The target was the receiver domain of a bacterial response regulator. Its site combined a helical face, a strand and nearby loops, offering nonpolar side chains bordered by positively charged ones.

Target sequence: MNKEVLAAVSDMIFAAKINGAATQAEVNVTFVKSLEKLIERATNLTPKLIILDLNNPRFDSITAIKELKSNQALCAIPIVGFLSHVQVELRRQAQEIGCDVTIPRSQFNTNLVDILSGQYPSQKTK

Starting nanobody, numbered sequentially along the chain: EVQLVESGGGLVQAGGSLRLSCVASGISEDIDLMAWYRQPPGNERDWVATIEEGESALADSVKGRFTVSRDNAKNTLYLQMNSLEPEDTATYYCWDFLNTIWGQGTLVTVSS

Predicted starting complex, target first:
């Protein structure tokens, strides 16, 4: 059973909360701070889930999604992006380029264990 | 090869102070994002404090009583714990995000 999750987050409080929730969700979370390391770790770990903080000022999440989705070995890995709910244009852009799930930051924080376990909140539209 | 070793735990009376240390060795990734967690007896491991470069954050339950700091020259993370309460009794663990490793833990017991 694949227990590997890969996360690129800038906020130290969110990183700490994700790591704490990982024990409860029985997953291993690997953290990265660069696109180069993201691709390297995704290739080596073949994670079941990639989590991106779309508001990360030091990490180009849009380019990361494009590179992940254009890589045949990595494109099937689900990508969950979280962001401030007021960033409507960023959310639309991320969805257009292939981010599988986009979640407001507050909703991500509330559902952290479920998300790490592979259970995502409803994305609306039925 | 990468190891985190916590120390400084022990028995202390309520109202007392302790300083925990976490020494990192064998590091293959930068140690710029580190955290303290604690596991009270019979409970889940809870977040206590995180530090990244010059910024730190603390859990609400310890704000004003605990301080986290780091000595980069010694690859050592510290947790200064003041005004200790019996509820602070736990095994305290050091975590390094980029090297993805836990320490072995150090036990803190706060008696009333």
């Amino acid at each position: 059973m694949n227990k590997e999750v890969l996360a690129a987050v800038s906020d130290m409080i969110f990183a700490a909360k994700i790591n704490g929730a990982a024990t409860q969700a029985e997953v291993n979370v690997t953290f990265v701070k660069s696109l180069e390391k993201l691709i390297e770790r995704a290739t080596n770990l073949t994670p079941k889930l990639i989590i991106l903080d779309l508001n990360n000022p030091r990490f180009d999440s849009i380019t990361a999604i494009k590179e992940l989705k254009s890589n045949q070995a990595l494109c099937a890995i689900p990508i969950v992006g979280f962001l401030s709910h007021v960033q409507v244009e960023l959310r639309r852009q991320a969805q257009e380029i292939g981010c599988d799930v986009t979640i407001p930051r507050s909703q991500f924080n509330t559902n952290l264990v479920d998300i790490l376990s592979g259970q995502y909140p409803s994305q609306k539209t039925k | 090869e990468v190891q985190l070793v916590e120390s400084g735990g022990g028995l202390v009376q309520a109202g007392g102070s302790l300083r925990l240390s976490c020494v990192a060795s064998g590091i293959s990734e930068d140690i710029d994002l580190m955290a303290w967690y604690r596991q009270p007896p019979g409970n889940e491991r809870d977040w206590v404090a995180t530090i990244e470069e010059g910024e730190s954050a603390l859990a609400d339950s310890v704000k004003g009583r605990f301080t986290v700091s780091r000595d980069n020259a010694k690859n050592t993370l510290y947790l200064q714990m003041n005004s200790l309460e019996p509820e602070d009794t736990a095994t305290y663990y050091c975590w390094d995000f980029l090297n993805t490793i836990w320490g072995q833990g150090t036990l803190v017991t706060v008696s009333s």

The effects described here, structures and outcomes alike, were computed rather than measured and may not reflect real binding.

## Design 1: Ser56Lys

Binder Ser56, in CDR2, only grazed target Met12. Judged against the parent sequence, Ser56Lys conferred greatly diminished predicted binding. No reliable complex emerged. A long, positive side chain may have been unwelcome on a loop facing target Lys33 and Arg58.

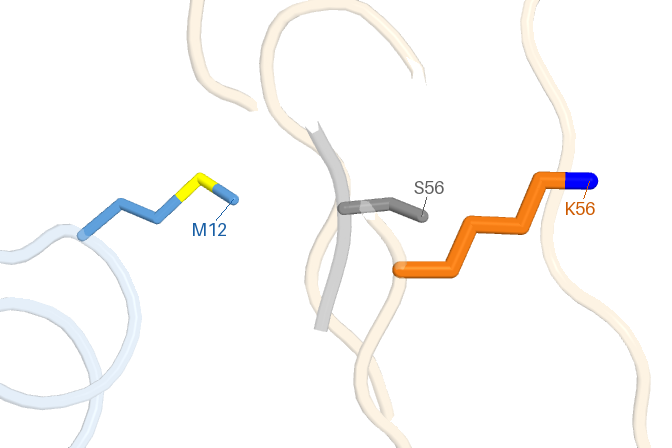
Ser56Lys beside target Met12, with the old side chain gray, the new one orange and target residues blue. Dashes in these pictures mark polar contacts in a single prediction; the discussion ignores those that don't recur across predictions.

## Design 2: Glu52Gln

Binder Glu52, in CDR2, lay against target Met12 and formed salt bridges with Lys33 and Arg58. The binder carrying Glu52Gln underperformed the parent sequence in predicted binding. Its placement became uncertain. Glutamine keeps glutamate's shape but lacks its charge, so the salt bridges probably mattered.

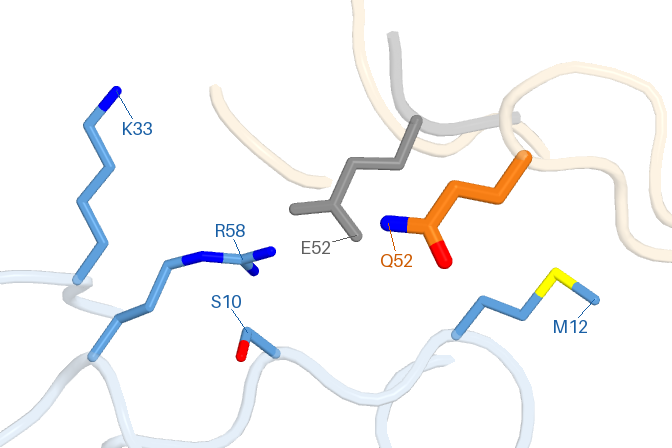
Glu52Gln with target Ser10, Met12, Lys33 and Arg58.

## Design 3: Ala57Asp

Binder Ala57, in CDR2, rested against target Met12 and Ile13. In silico, Ala57Asp lowered affinity sharply. The binder found no dependable orientation, perhaps because burying a carboxylate against nonpolar side chains costs hydration and returns little.

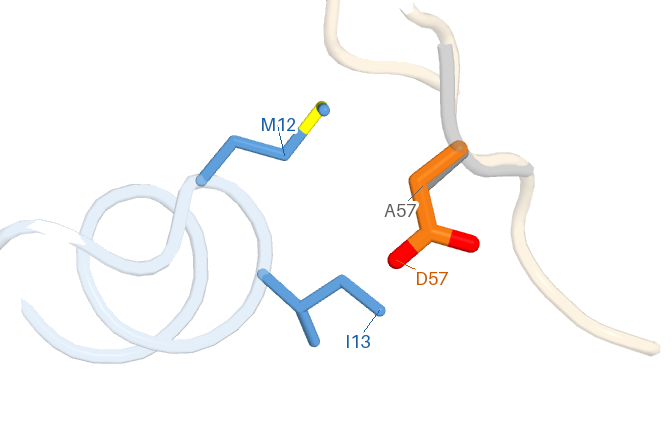
Ala57Asp, laid onto the earlier design's pose, with target Met12 and Ile13.

## Design 4: Ile51Lys

Binder Ile51, in CDR2, made only slight contact with target Met12. With Ile51Lys, the binder ranked far below the parent sequence in predicted binding. No convincing complex formed, which so minor a contact did not explain. This position usually points into a nanobody's core, so lysine may have unsettled the loop.

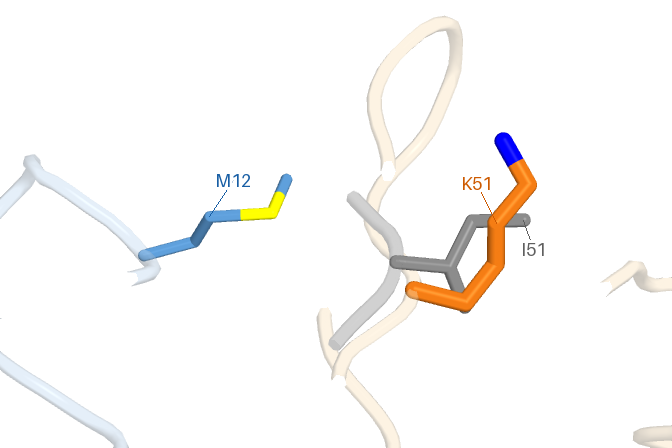
Ile51Lys near target Met12.

## Design 5: Leu33Trp

Binder Leu33, in CDR1, leaned on target Met12. Leu33Trp yielded a binder predicted to grip the target much more firmly than the parent sequence did. Tryptophan met target Ala15, Phe31 and Lys33 instead, its broad ring probably filling space between helix and strand that leucine could not span. The swap was carried forward.

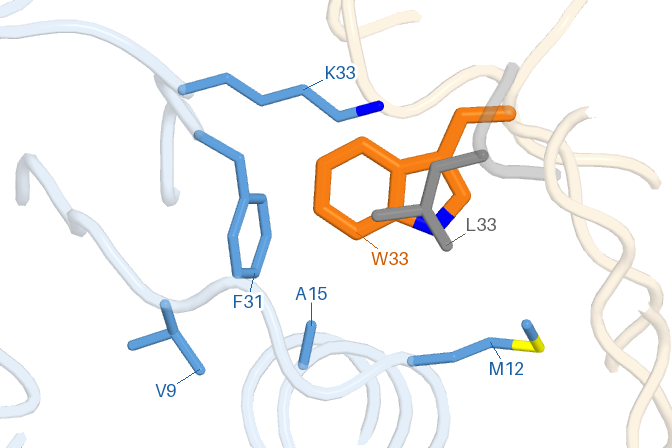
Leu33Trp with target Val9, Met12, Ala15, Phe31 and Lys33.

## Design 6: Phe97Leu

Binder Phe97, in CDR3, nestled against target Ala15, Ala16 and Phe31. After Phe97Leu, predicted affinity was much lower. The complex lost its well-defined arrangement. Leucine is also hydrophobic, so the ring's size and flatness probably counted.

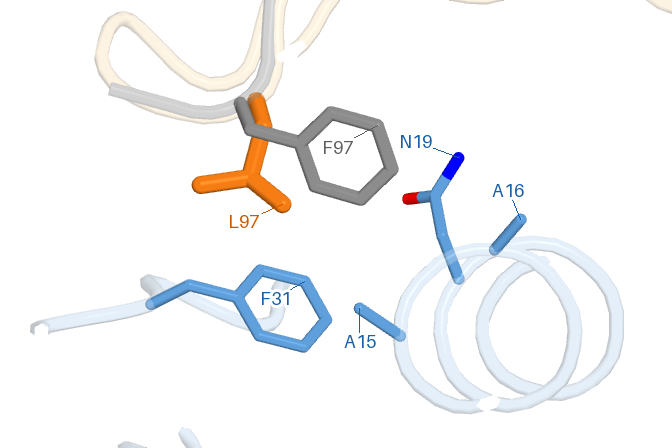
Phe97Leu with target Ala15, Ala16, Asn19 and Phe31.

## Design 7: Trp33Val and Thr100His

Binder Trp33 contacted target Ala15, Phe31 and Lys33, while binder Thr100, in CDR3, touched target Thr30. Judged against the parent sequence, Trp33Val with Thr100His conferred greatly diminished predicted binding. The binder could not be placed reliably. Valine may have left a gap or histidine may have crowded the strand, but the two effects could not be separated.

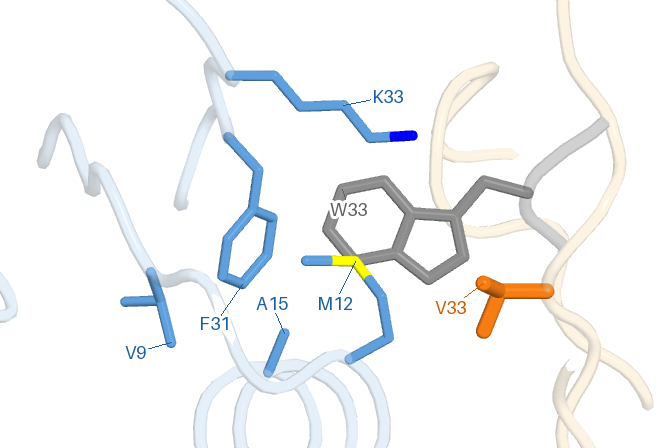
Trp33Val with target Val9, Met12, Ala15, Phe31 and Lys33.

## Design 8: Leu98Ile

Binder Leu98, in CDR3, brushed target Phe31 and Arg41. The binder carrying Leu98Ile underperformed the parent sequence in modelled binding. Isoleucine kept no consistent contact with the target. Branching closer to the backbone may have shortened its reach or altered the loop's shape.

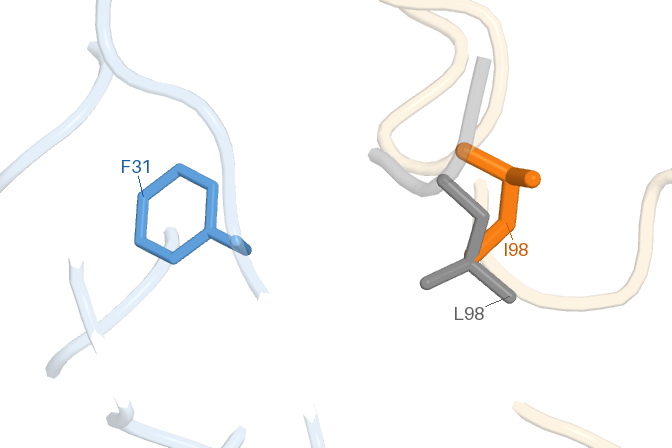
Leu98Ile beside target Phe31.

## Design 9: Thr100Ser

Binder Thr100 sat against Thr30 on the target's strand. In silico, Thr100Ser raised affinity. Serine kept that contact and hydrogen-bonded to the backbone of target Val29, while the backbone of binder Leu98 gained a hydrogen bond to target Arg41. Shedding a methyl group perhaps let CDR3 settle closer. This became the parent sequence.

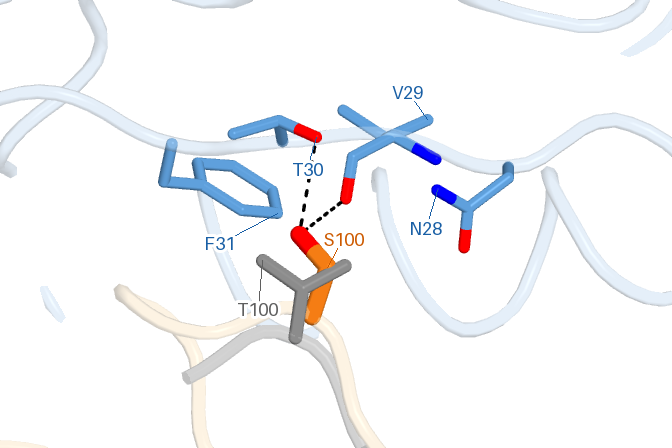
Thr100Ser with target Asn28, Val29, Thr30 and Phe31.

## Design 10: Ser56Thr

Binder Ser56 still lay at the fringe of target Met12. With Ser56Thr, the binder ranked alongside the parent sequence in predicted binding. Threonine touched Met12 just as lightly, suggesting room for a small neutral residue where lysine had not suited. Serine was retained.

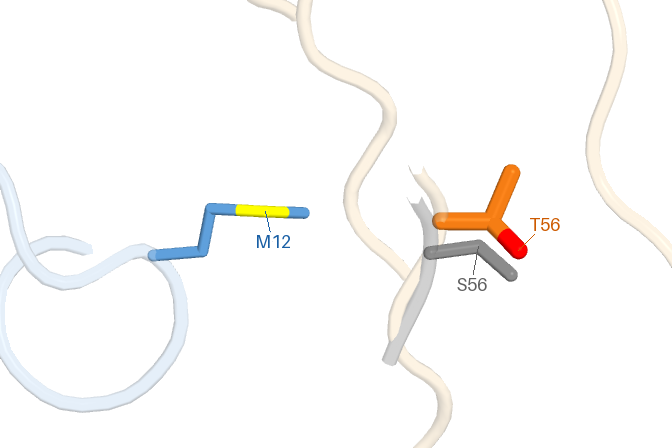
Ser56Thr beside target Met12.

## Design 11: Trp33Ser

Binder Trp33 spanned target Ala15, Phe31 and Lys33. Trp33Ser yielded a binder expected to hold the target far less firmly than the parent sequence did. No trustworthy complex remained. This single swap pointed to a need for nonpolar bulk, consistent with tryptophan's advantage over leucine.

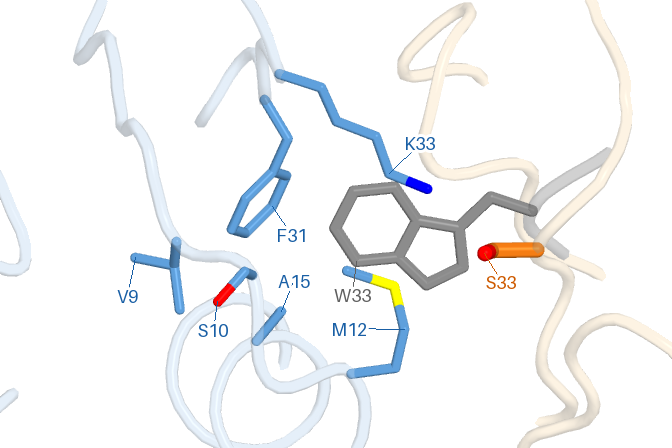
Trp33Ser with target Val9, Ser10, Met12, Ala15, Phe31 and Lys33.

## Design 12: Thr50Pro and Glu55Ala

In the binder's CDR2, Thr50 pressed against target Met12 and Glu55 skimmed it. After Thr50Pro and Glu55Ala, predicted affinity was lower. Proline still met Met12, but alanine had no lasting contact. Binder Trp33 gained target Val9, Ser10 and Asp11. However, binder Tyr37 lost its hydrogen bond to the target's Ala16 backbone and its packing against Asn19, and binder Glu44 left target Gln24. The binder seemed to have shifted at the framework's expense, though neither swap could be singled out.

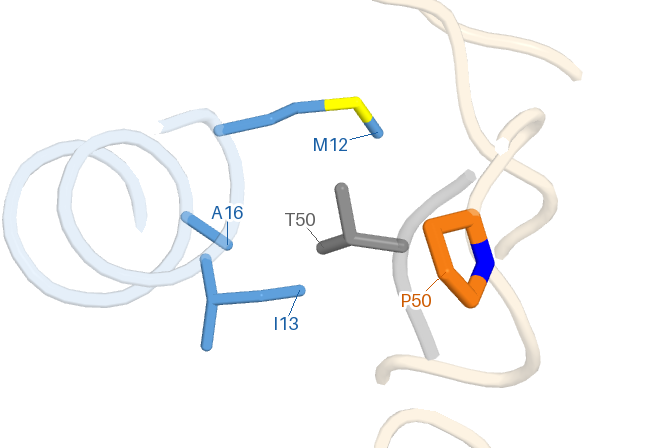
Thr50Pro with target Met12, Ile13 and Ala16.

## Design 13: Phe97Leu

Binder Phe97 covered target Ala15, Ala16 and Phe31, now in a parent sequence containing Ser100. Judged against that sequence, Phe97Leu conferred greatly diminished predicted binding. The binding mode was again unresolved, suggesting that the added hydrogen bonds nearby could not compensate for the ring.

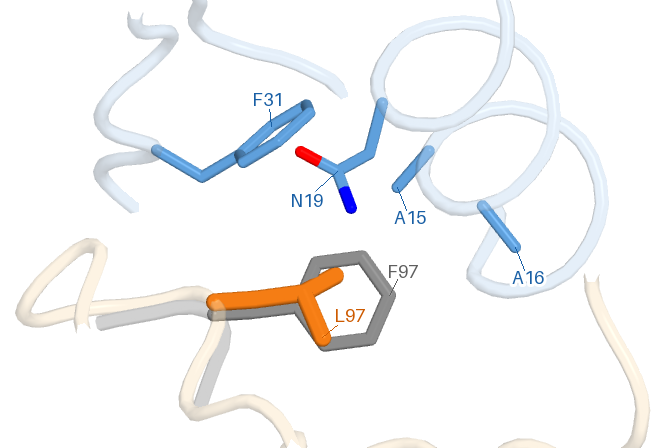
Phe97Leu with target Ala15, Ala16, Asn19 and Phe31.

## Design 14: Thr50Pro and Asn99Arg

Binder Thr50 contacted target Met12, and binder Asn99, in CDR3, grazed target Arg41. The binder carrying Thr50Pro and Asn99Arg outperformed the parent sequence in predicted binding. Proline reached target Ala16 as well as Met12, binder Trp47 gained target Lys17, and Arg99 only grazed Arg41. A closer fit along the helix was plausible, but proline had fared worse alongside Glu55Ala, so credit belonged to the pair. Both swaps were kept.

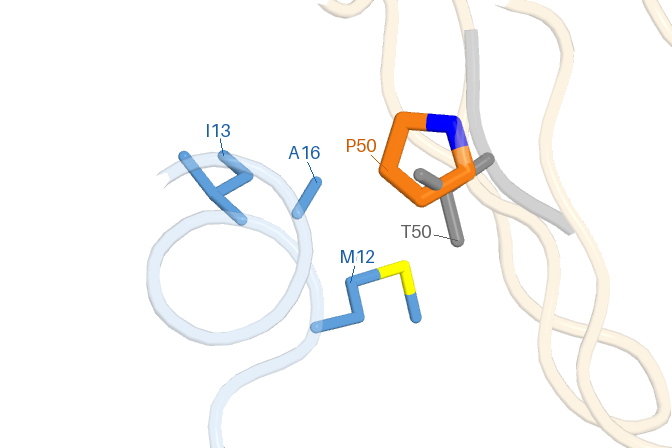
Thr50Pro with target Met12, Ile13 and Ala16.

## Design 15: Phe97Met

Binder Phe97 touched target Ala15, Ala16 and Phe31, and shared a backbone-to-backbone hydrogen bond with Phe31. In silico, Phe97Met lowered affinity steeply. The binder had no settled position. Flexible methionine, like leucine, apparently could not replace a rigid aromatic surface.

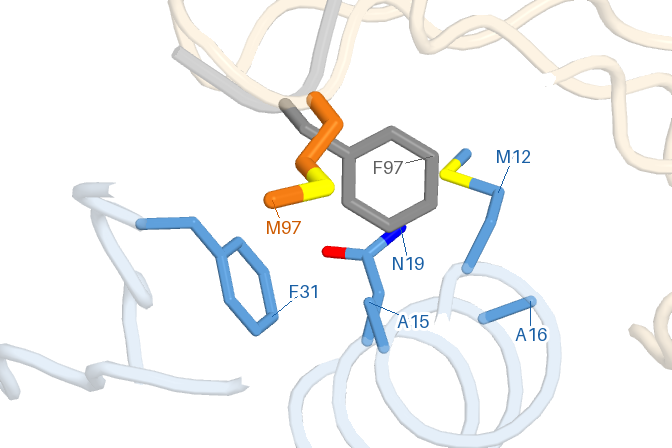
Phe97Met with target Met12, Ala15, Ala16, Asn19 and Phe31.

## Design 16: Phe97Glu

Binder Phe97 held the same nonpolar contacts and backbone bond to target Phe31. With Phe97Glu, the binder ranked far below the parent sequence in predicted binding. No credible complex resulted. Glutamate removed the ring and probably added the cost of a charge in a hydrophobic patch.

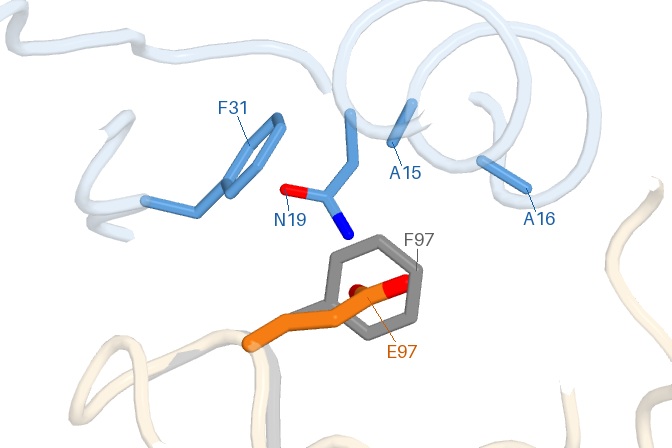
Phe97Glu, laid onto the earlier design's pose, with target Ala15, Ala16, Asn19 and Phe31.

## What the predictions favored

Design 14 was the best overall, carrying Leu33Trp, Thr50Pro, Asn99Arg and Thr100Ser. Its interface was modelled with confidence, and its predicted binding far exceeded the starting nanobody's.

Final sequence: EVQLVESGGGLVQAGGSLRLSCVASGISEDIDWMAWYRQPPGNERDWVAPIEEGESALADSVKGRFTVSRDNAKNTLYLQMNSLEPEDTATYYCWDFLRSIWGQGTLVTVSS

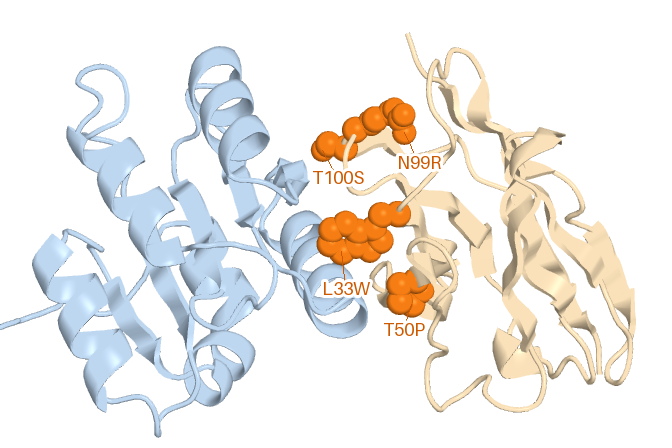
The final complex, with the target pale blue, the binder pale orange and side chains differing from the start as orange spheres.

The predictions favored large aromatic residues at binder positions 33 and 97, tryptophan and phenylalanine respectively, over target Ala15 and Phe31. Along the helix, binder Trp47, Pro50 and Ala57 covered target Met12, Ile13 and Ala16, although proline was favored only together with Arg99. Binder Tyr37 added hydrogen bonds to target Asn19 and the Ala16 backbone.

Around this nonpolar center, the models favored an acid at binder position 52, facing target Lys33 and Arg58, with binder Asp32 and Glu53 also pairing with Lys33. In CDR3 they preferred leucine to isoleucine at 98, and a small hydroxyl side chain at 100, where serine hydrogen-bonded to target Asn28 and the Val29 backbone.

Position 56 accepted serine or threonine. The predictions argued against lysine at 51 or 56, neutralizing Glu52, placing an acid at 57 or 97, and giving up either aromatic ring.